Nanobody variants against an HPt domain-containing protein

Target, an HPt domain-containing protein: MNQEIKEELSAAGVNMKEALERLMNNEMLLERLLIKFKADKNFEGLEKALGEQKYEEAFHCAHTLKGVAGNLGMEKLMEADIVVVEKLRSQNYDGIETDMEAVRNAYTSVMDVIQKIG

Starting nanobody, numbered sequentially along the chain: EVQLVESGGGLVQPGGSLTLSCAASGFAVSSYPMAWYRQAPGKKRELVAGIDRDGRTNYADSVKGRFTISRDNAKNSVYLQMNSLRAEDTAVYYCAALEVDLDRGITIYDYWGQGTLVTVSS

All structures were computed, and every binding outcome was inferred from them rather than measured.

(1) The starting nanobody served as the parent for p.Ala35Leu + p.Thr107Leu. Ala35 in CDR1 lay against target Met24, and Thr107 in CDR3 only grazed target Asn71. Engineered into the parent, the mutations loosened predicted binding. The variant could not be placed reliably on the target. Leucine may have crowded Met24, but neither change was tested alone.

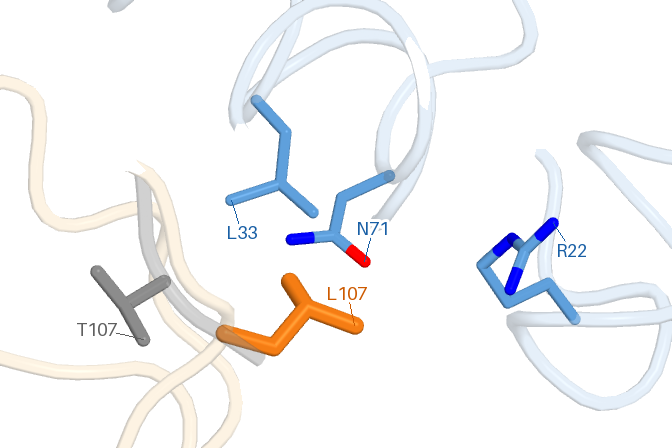
Close-up of p.Thr107Leu, with the old side chain gray, the new one orange, and target Arg22, Leu33 and Asn71 blue. In every panel, a dashed line is a polar contact in that particular model; only those that persist from model to model count as bonds in the text.

(2) The design p.Asn58Lys + p.Ile108Tyr altered two loops. Asn58 in CDR2 hydrogen-bonded to the backbone of target Met24, while Ile108 in CDR3 contacted target Arg22 and Asn71 and bonded to Arg22 through its own backbone. The variant was predicted to perform far worse than the parent. No dependable pose emerged. Loss of the Asn58 bond or excess bulk at position 108 could each have contributed.

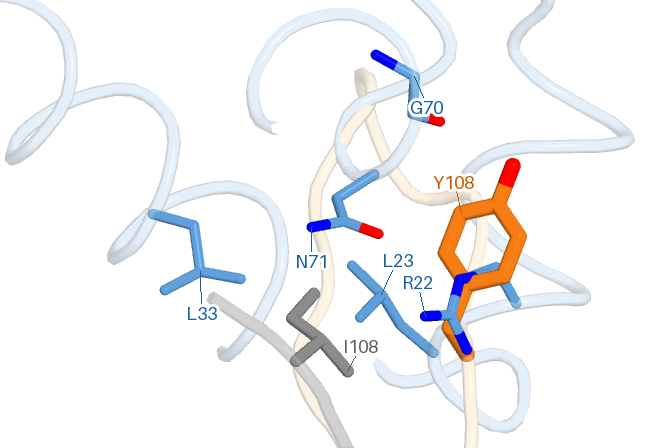
The p.Ile108Tyr mutation, overlaid on the parent's pose near target Arg22, Leu23 and Asn71.

(3) The single mutation p.Ile108Gln put an amide in place of the hydrocarbon side chain beside target Arg22 and Asn71. The prediction classified it as strongly affinity-reducing. Although the binding geometry was unresolved, the result suggested that this position needed a nonpolar side chain.

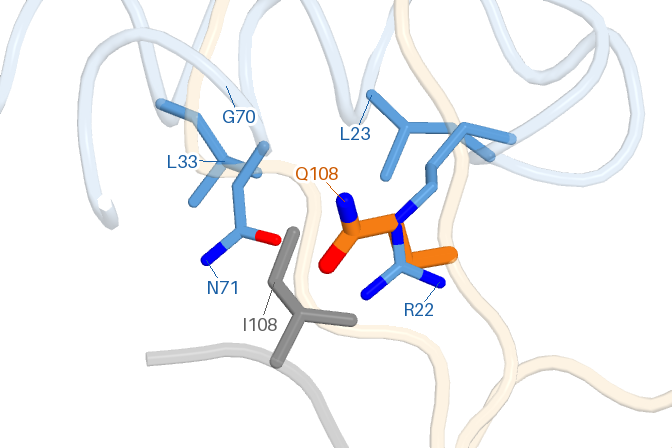
The p.Ile108Gln mutation, overlaid on the parent's pose beside target Arg22, Leu23 and Asn71.

(4) In p.Asp52Ala + p.Ile108Leu, the same isoleucine was exchanged for its isomer, and CDR2 Asp52, which brushed target Asn26, was shortened. Together the mutations greatly loosened predicted binding. Modelling gave no reliable complex, so no contacts were available to explain the loss or assign it to either change.

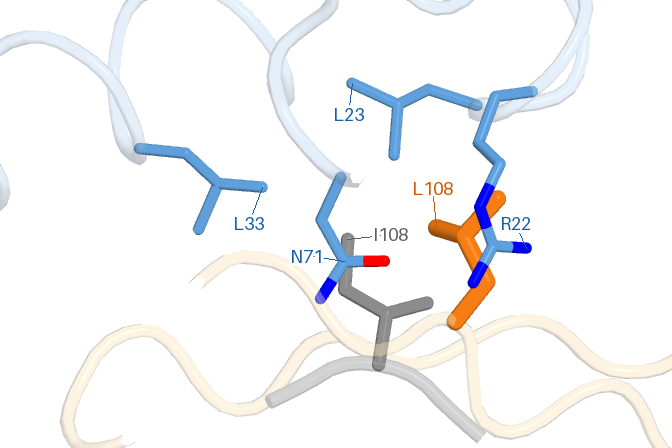
The p.Ile108Leu mutation, superimposed on the parent's pose with target Arg22, Leu23, Leu33 and Asn71.

(5) The design p.Asp52Thr + p.Leu102Asn changed that aspartate along with CDR3 Leu102, which rested against target Lys36 and formed a backbone hydrogen bond to it. The variant performed far worse than the parent in the prediction. Its pose was uncertain, and the cause of the decline remained open.

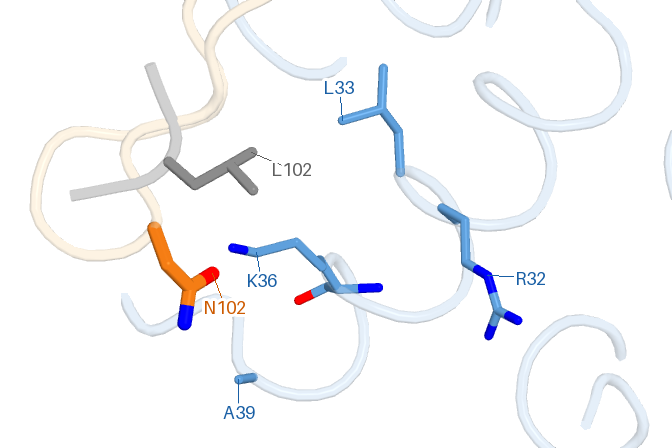
The p.Leu102Asn mutation with target Arg32, Leu33, Lys36 and Ala39.

(6) Both mutations in p.Ile106Leu + p.Asp110Asn lay in CDR3. Ile106 nestled among target Leu33, Lys36, Phe37, Val68 and Leu72, with its backbone bonded to target Asn71, and Asp110 formed a salt bridge with target Arg22. The computed classification was affinity-reducing. No trustworthy pose was obtained. Leucine's different branching may have fitted the hydrophobic patch poorly, or asparagine may have given up the ion pair without offering anything in return.

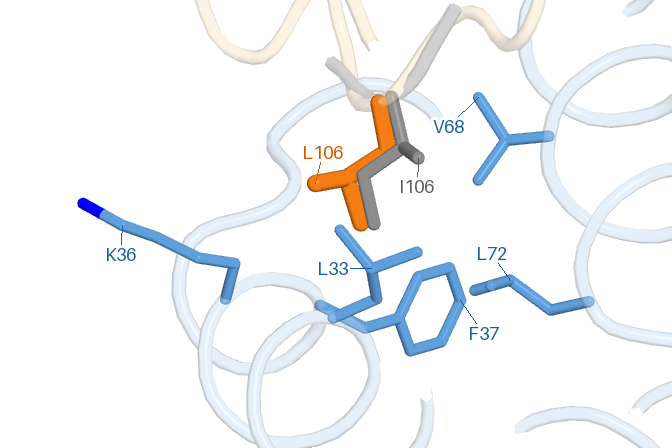
The p.Ile106Leu mutation among target Leu33, Lys36, Phe37, Val68 and Leu72.

(7) The mutation p.Asp110His replaced the salt-bridge partner of target Arg22 with an imidazole ring. It greatly tightened predicted binding, and this design became the parent. His110 lay against Arg22 and hydrogen-bonded to that residue's backbone. Nearby, binder Ile108 lost its backbone bond to Arg22 but gained contact with target Leu23. Ring packing combined with a hydrogen bond apparently outweighed the salt bridge, a type of contact that often contributes little when water competes for the charges.

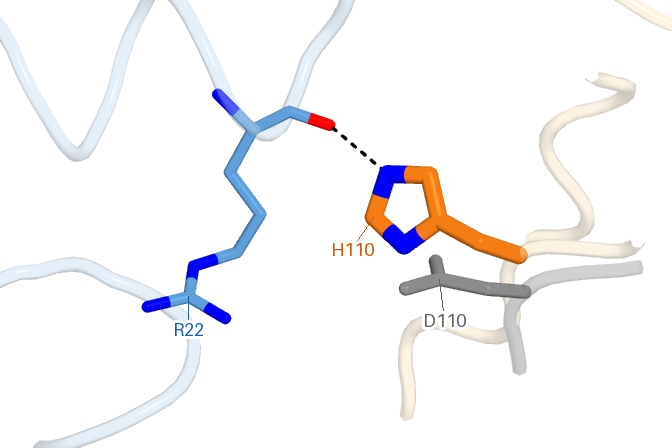
The p.Asp110His mutation beside target Arg22.

(8) The design p.Leu98Tyr + p.Leu102Glu replaced two CDR3 leucines, the first touching target Leu23 and Met24 and the second target Lys36. Its predicted performance was far worse than the parent's. Glu102 formed a salt bridge with Lys36, but the nanobody shifted: Tyr98 met target Leu29 instead, and binder Ala35 and Leu47 both left Met24. The larger ring probably disrupted the close fit around that methionine, although its effect was not isolated.

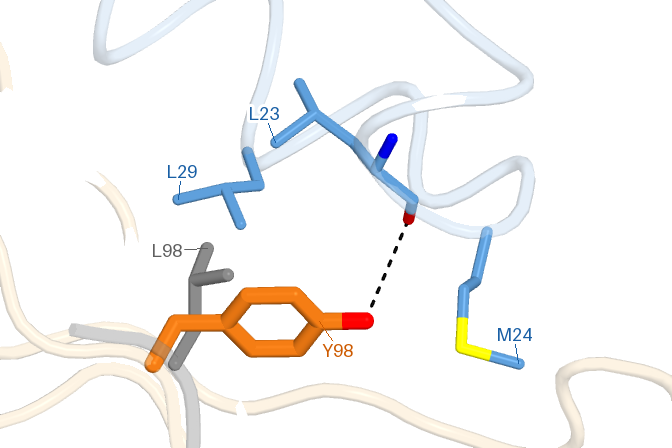
The p.Leu98Tyr mutation near target Leu23, Met24 and Leu29, with the parent overlaid on the variant's pose.

(9) In p.Ala35Phe + p.Ile108Glu, the replaced alanine had contacted target Met24, and the isoleucine target Arg22, Leu23 and Asn71. The mutant was predicted to be strongly affinity-reducing. In a displaced pose, Phe35 reached target Asn26 and Met28, Glu108 had no stable partner, and binder Asn58 lost its bond to Met24. Both added bulk at position 35 and a charge at position 108 were plausible causes.

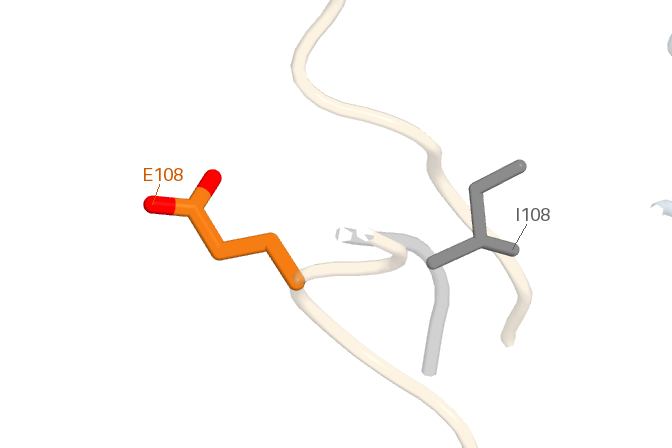
The p.Ile108Glu mutation, with the parent overlaid on the variant's pose and no target residue near enough to draw.

(10) The design p.Arg56Gly + p.Ile108Met changed the same isoleucine and removed a CDR2 side chain that leaned on target Met28. Introduced into the parent, the pair loosened modelled binding. Gly56 made no persistent contact, and Met108 retained target Leu23 and Asn71 but not Arg22. The greater flexibility of glycine and methionine may have made the bound conformation more costly to adopt.

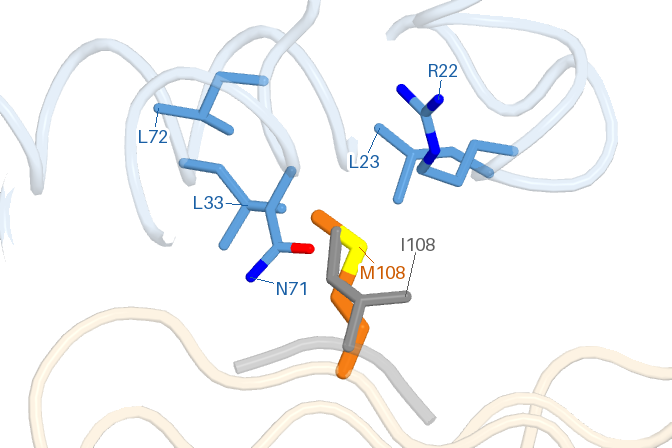
The p.Ile108Met mutation with target Arg22, Leu23, Leu33, Asn71 and Leu72.

(11) The design p.Ala35Val + p.Ile106Tyr enlarged the residue facing target Met24 and the one seated in the patch around target Phe37. It was predicted to fare far worse than the parent. Tyr106 kept most of the patch but lost Phe37, and Val35 merely skimmed target Asn26. The nanobody moved, separating its Leu47 and Asn58 from Met24 and its Leu98 from target Leu23. One or both sites probably lacked room for a larger side chain.

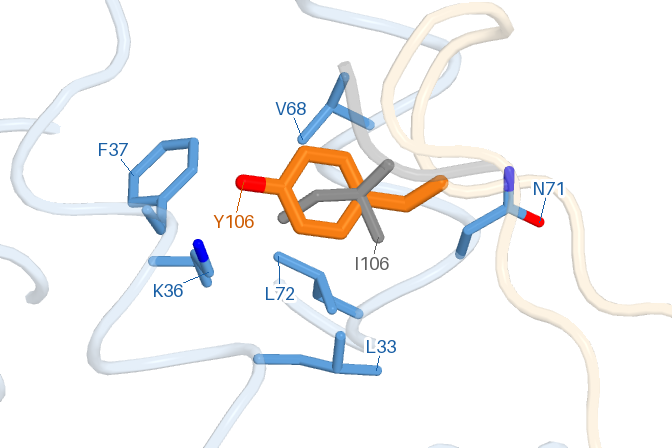
The p.Ile106Tyr mutation among target Leu33, Lys36, Phe37, Val68, Asn71 and Leu72.

(12) The single mutation p.Ile108Asn placed a short polar residue where isoleucine had met target Arg22, Leu23 and Asn71. It was classified computationally as strongly affinity-reducing. Asn108 hydrogen-bonded to Arg22 and still touched Asn71, but no longer reached Leu23. As with glutamine, a polar group seemed a poor substitute for nonpolar packing, even when it found a bonding partner.

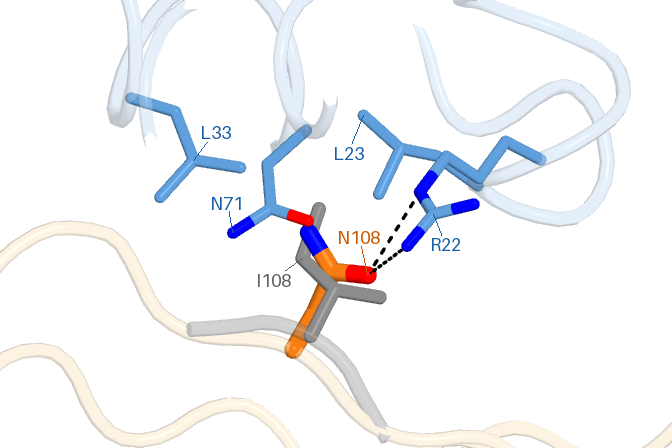
The p.Ile108Asn mutation beside target Arg22, Leu23, Leu33 and Asn71.

(13) The design p.Ile108Leu + p.His110Tyr changed that isoleucine together with the histidine lying against target Arg22. The mutations greatly tightened predicted binding, and both were carried into the new parent. Tyr110 preserved the packing on Arg22 and the bond to its backbone, while Leu108 contacted target Leu23 and Asn71. The larger ring may have covered the arginine better, but the contacts did not clearly explain the gain. Leu108 had also appeared in design 4, so its value could not be judged apart from the accompanying residues.

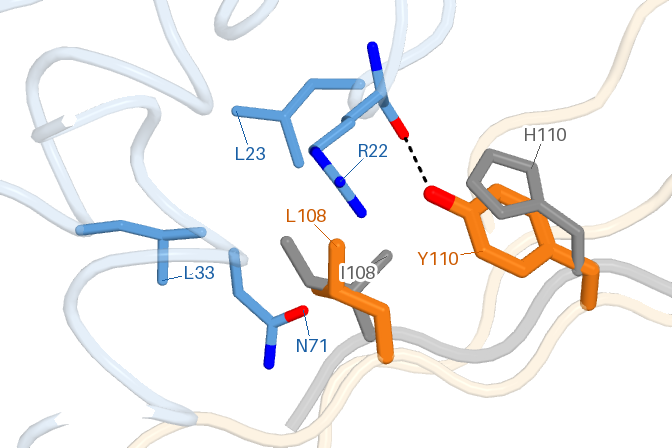
The mutations p.Ile108Leu + p.His110Tyr with target Arg22, Leu23, Leu33 and Asn71.

(14) In p.Leu102Phe + p.Gly105Val, both CDR3 residues grew. Leu102 had contacted target Lys36, and Gly105 had scarcely reached target Val68. The variant performed far worse than the parent in the model. Phe102 met target Arg32 and Leu33 and made a backbone bond to Lys36, while Val105 touched target Thr64. These added contacts did not account for the decline; replacing glycine with a branched residue may have strained the loop.

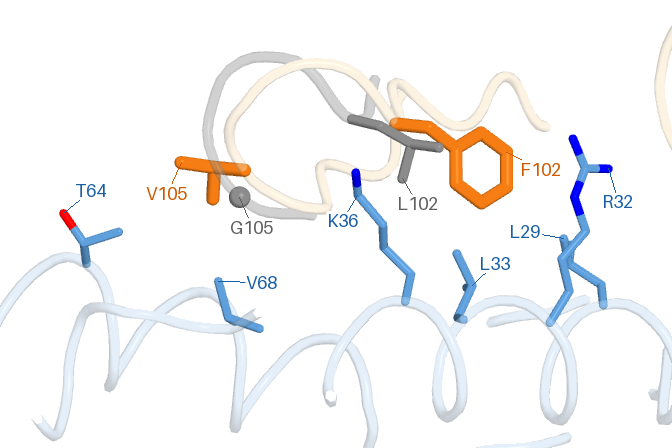
The mutations p.Leu102Phe + p.Gly105Val near target Arg32, Leu33, Lys36, Thr64 and Val68.

(15) The design p.Asp52Leu + p.Val100Tyr altered the aspartate bordering target Asn26 and a CDR3 valine resting on target Leu29 and Leu33. Its predicted classification was strongly affinity-reducing. Leu52 engaged Asn26, but Tyr100 kept only Leu29. Despite new framework contacts, binder Arg56 and Leu102 parted from target Met28 and Lys36, respectively. The bulkier residues may have prevented the loops from seating closely.

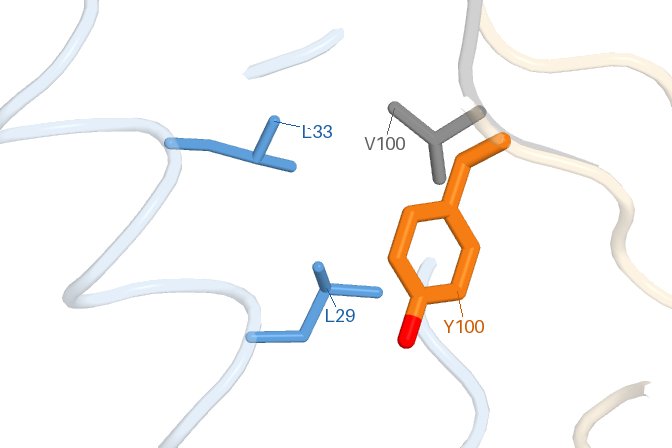
The p.Val100Tyr mutation with target Leu29 and Leu33.

(16) The mutation p.Arg56Ser shortened the CDR2 residue lying along target Met28. It approximately preserved predicted binding and was not carried forward. Ser56 had no lasting contact, while binder Asp52 gained a hydrogen bond to target Asn26 and a salt bridge with target Arg32. The Met28 contact therefore appeared dispensable or readily compensated.

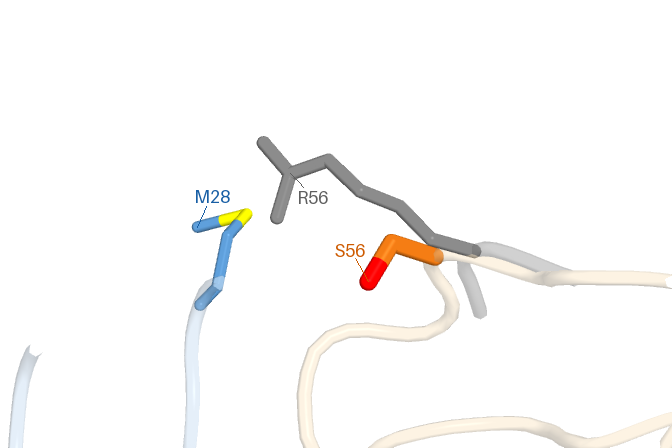
The p.Arg56Ser mutation near target Met28.

(17) The design p.Asp52Gly + p.Leu102Thr introduced smaller residues at the marginal contact with target Asn26 and the packing contact with target Lys36. It was predicted to perform better than the parent and replaced it. Gly52 and Thr102 kept much the same contacts, and binder Asn58 additionally touched target Asn25. Glycine may have let CDR2 settle against the target loop, but the two contributions were not separated.

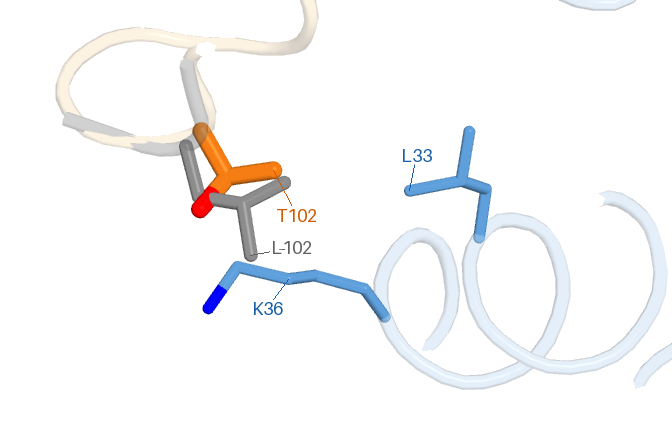
The p.Leu102Thr mutation beside target Leu33 and Lys36.

(18) In p.Pro33Thr + p.Thr102Leu, a CDR1 proline in slight contact with target Met24 and Leu29 was replaced, and leucine was restored beside target Lys36. The prediction classified the mutant as roughly affinity-neutral, and the parent was retained. Thr33 lay against Met24 and hydrogen-bonded to target Asn26, while Leu102 maintained the Lys36 contact. Losing proline's rigidity, or the reversion at position 102, may have offset the new interactions.

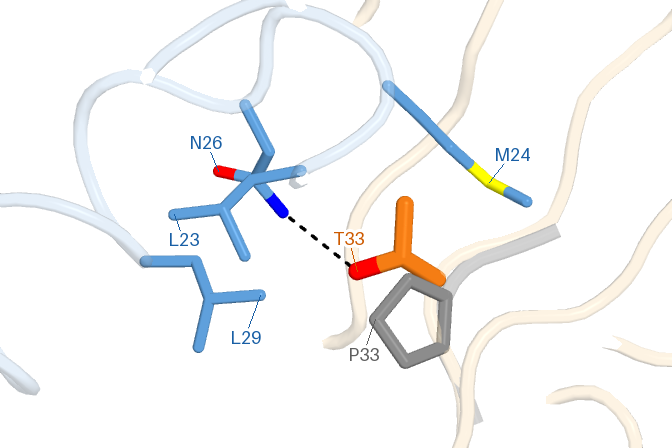
The p.Pro33Thr mutation with target Leu23, Met24, Asn26 and Leu29.

(19) The design p.Ile106Asn + p.Tyr110Thr replaced the isoleucine set among target Leu33, Val68 and Leu72 and the ring covering target Arg22. Engineered into the parent, the mutations greatly loosened predicted binding. No reliable pose remained, probably because small polar residues could not supply the packing at one or both sites.

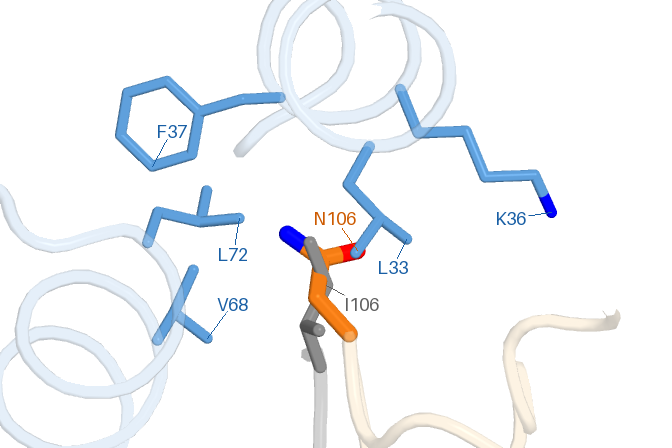
The p.Ile106Asn mutation among target Leu33, Lys36, Phe37, Val68 and Leu72.

Design 17 was the best overall, carrying p.Asp52Gly + p.Leu102Thr + p.Ile108Leu + p.Asp110Tyr relative to the start. It was predicted to bind far better than the starting nanobody, and its interface was modelled with confidence.

Final nanobody: EVQLVESGGGLVQPGGSLTLSCAASGFAVSSYPMAWYRQAPGKKRELVAGIGRDGRTNYADSVKGRFTISRDNAKNSVYLQMNSLRAEDTAVYYCAALEVDTDRGITLYYYWGQGTLVTVSS

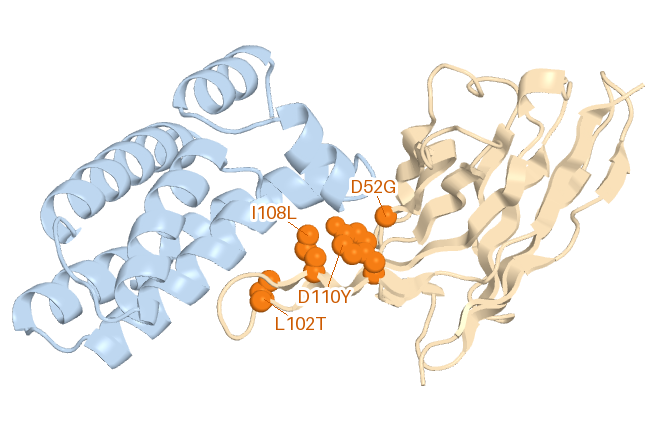
The final complex, with the target pale blue, the nanobody pale orange and the side chains that differ from the start shown as orange spheres.

The predictions favored a binder that laid a largely nonpolar CDR3 against the target's helices. Binder position 110 did best with a ring, histidine or tyrosine, that both covered target Arg22 and bonded to its backbone. Position 108 favored leucine or isoleucine against target Leu23 and Asn71, and position 106 favored isoleucine among target Leu33, Val68 and Leu72. Compact Val100 and Thr102 on the binder met target Leu33 and Lys36, respectively. At the target's loop, Met24 was enclosed by the binder's small Ala35 and aliphatic Leu47 and Leu98, with binder Asn58 bonded to its backbone. Binder position 52 accommodated glycine, and position 56 did not require arginine.

The predictions most clearly disfavored polar side chains at binder position 108. Designs with added bulk at positions 35, 98, 100, 105 or 106 also fared poorly, although that evidence came from paired mutations. New salt bridges or hydrogen bonds did not rescue predicted binding when the packing around target Leu23 and Met24 was lost.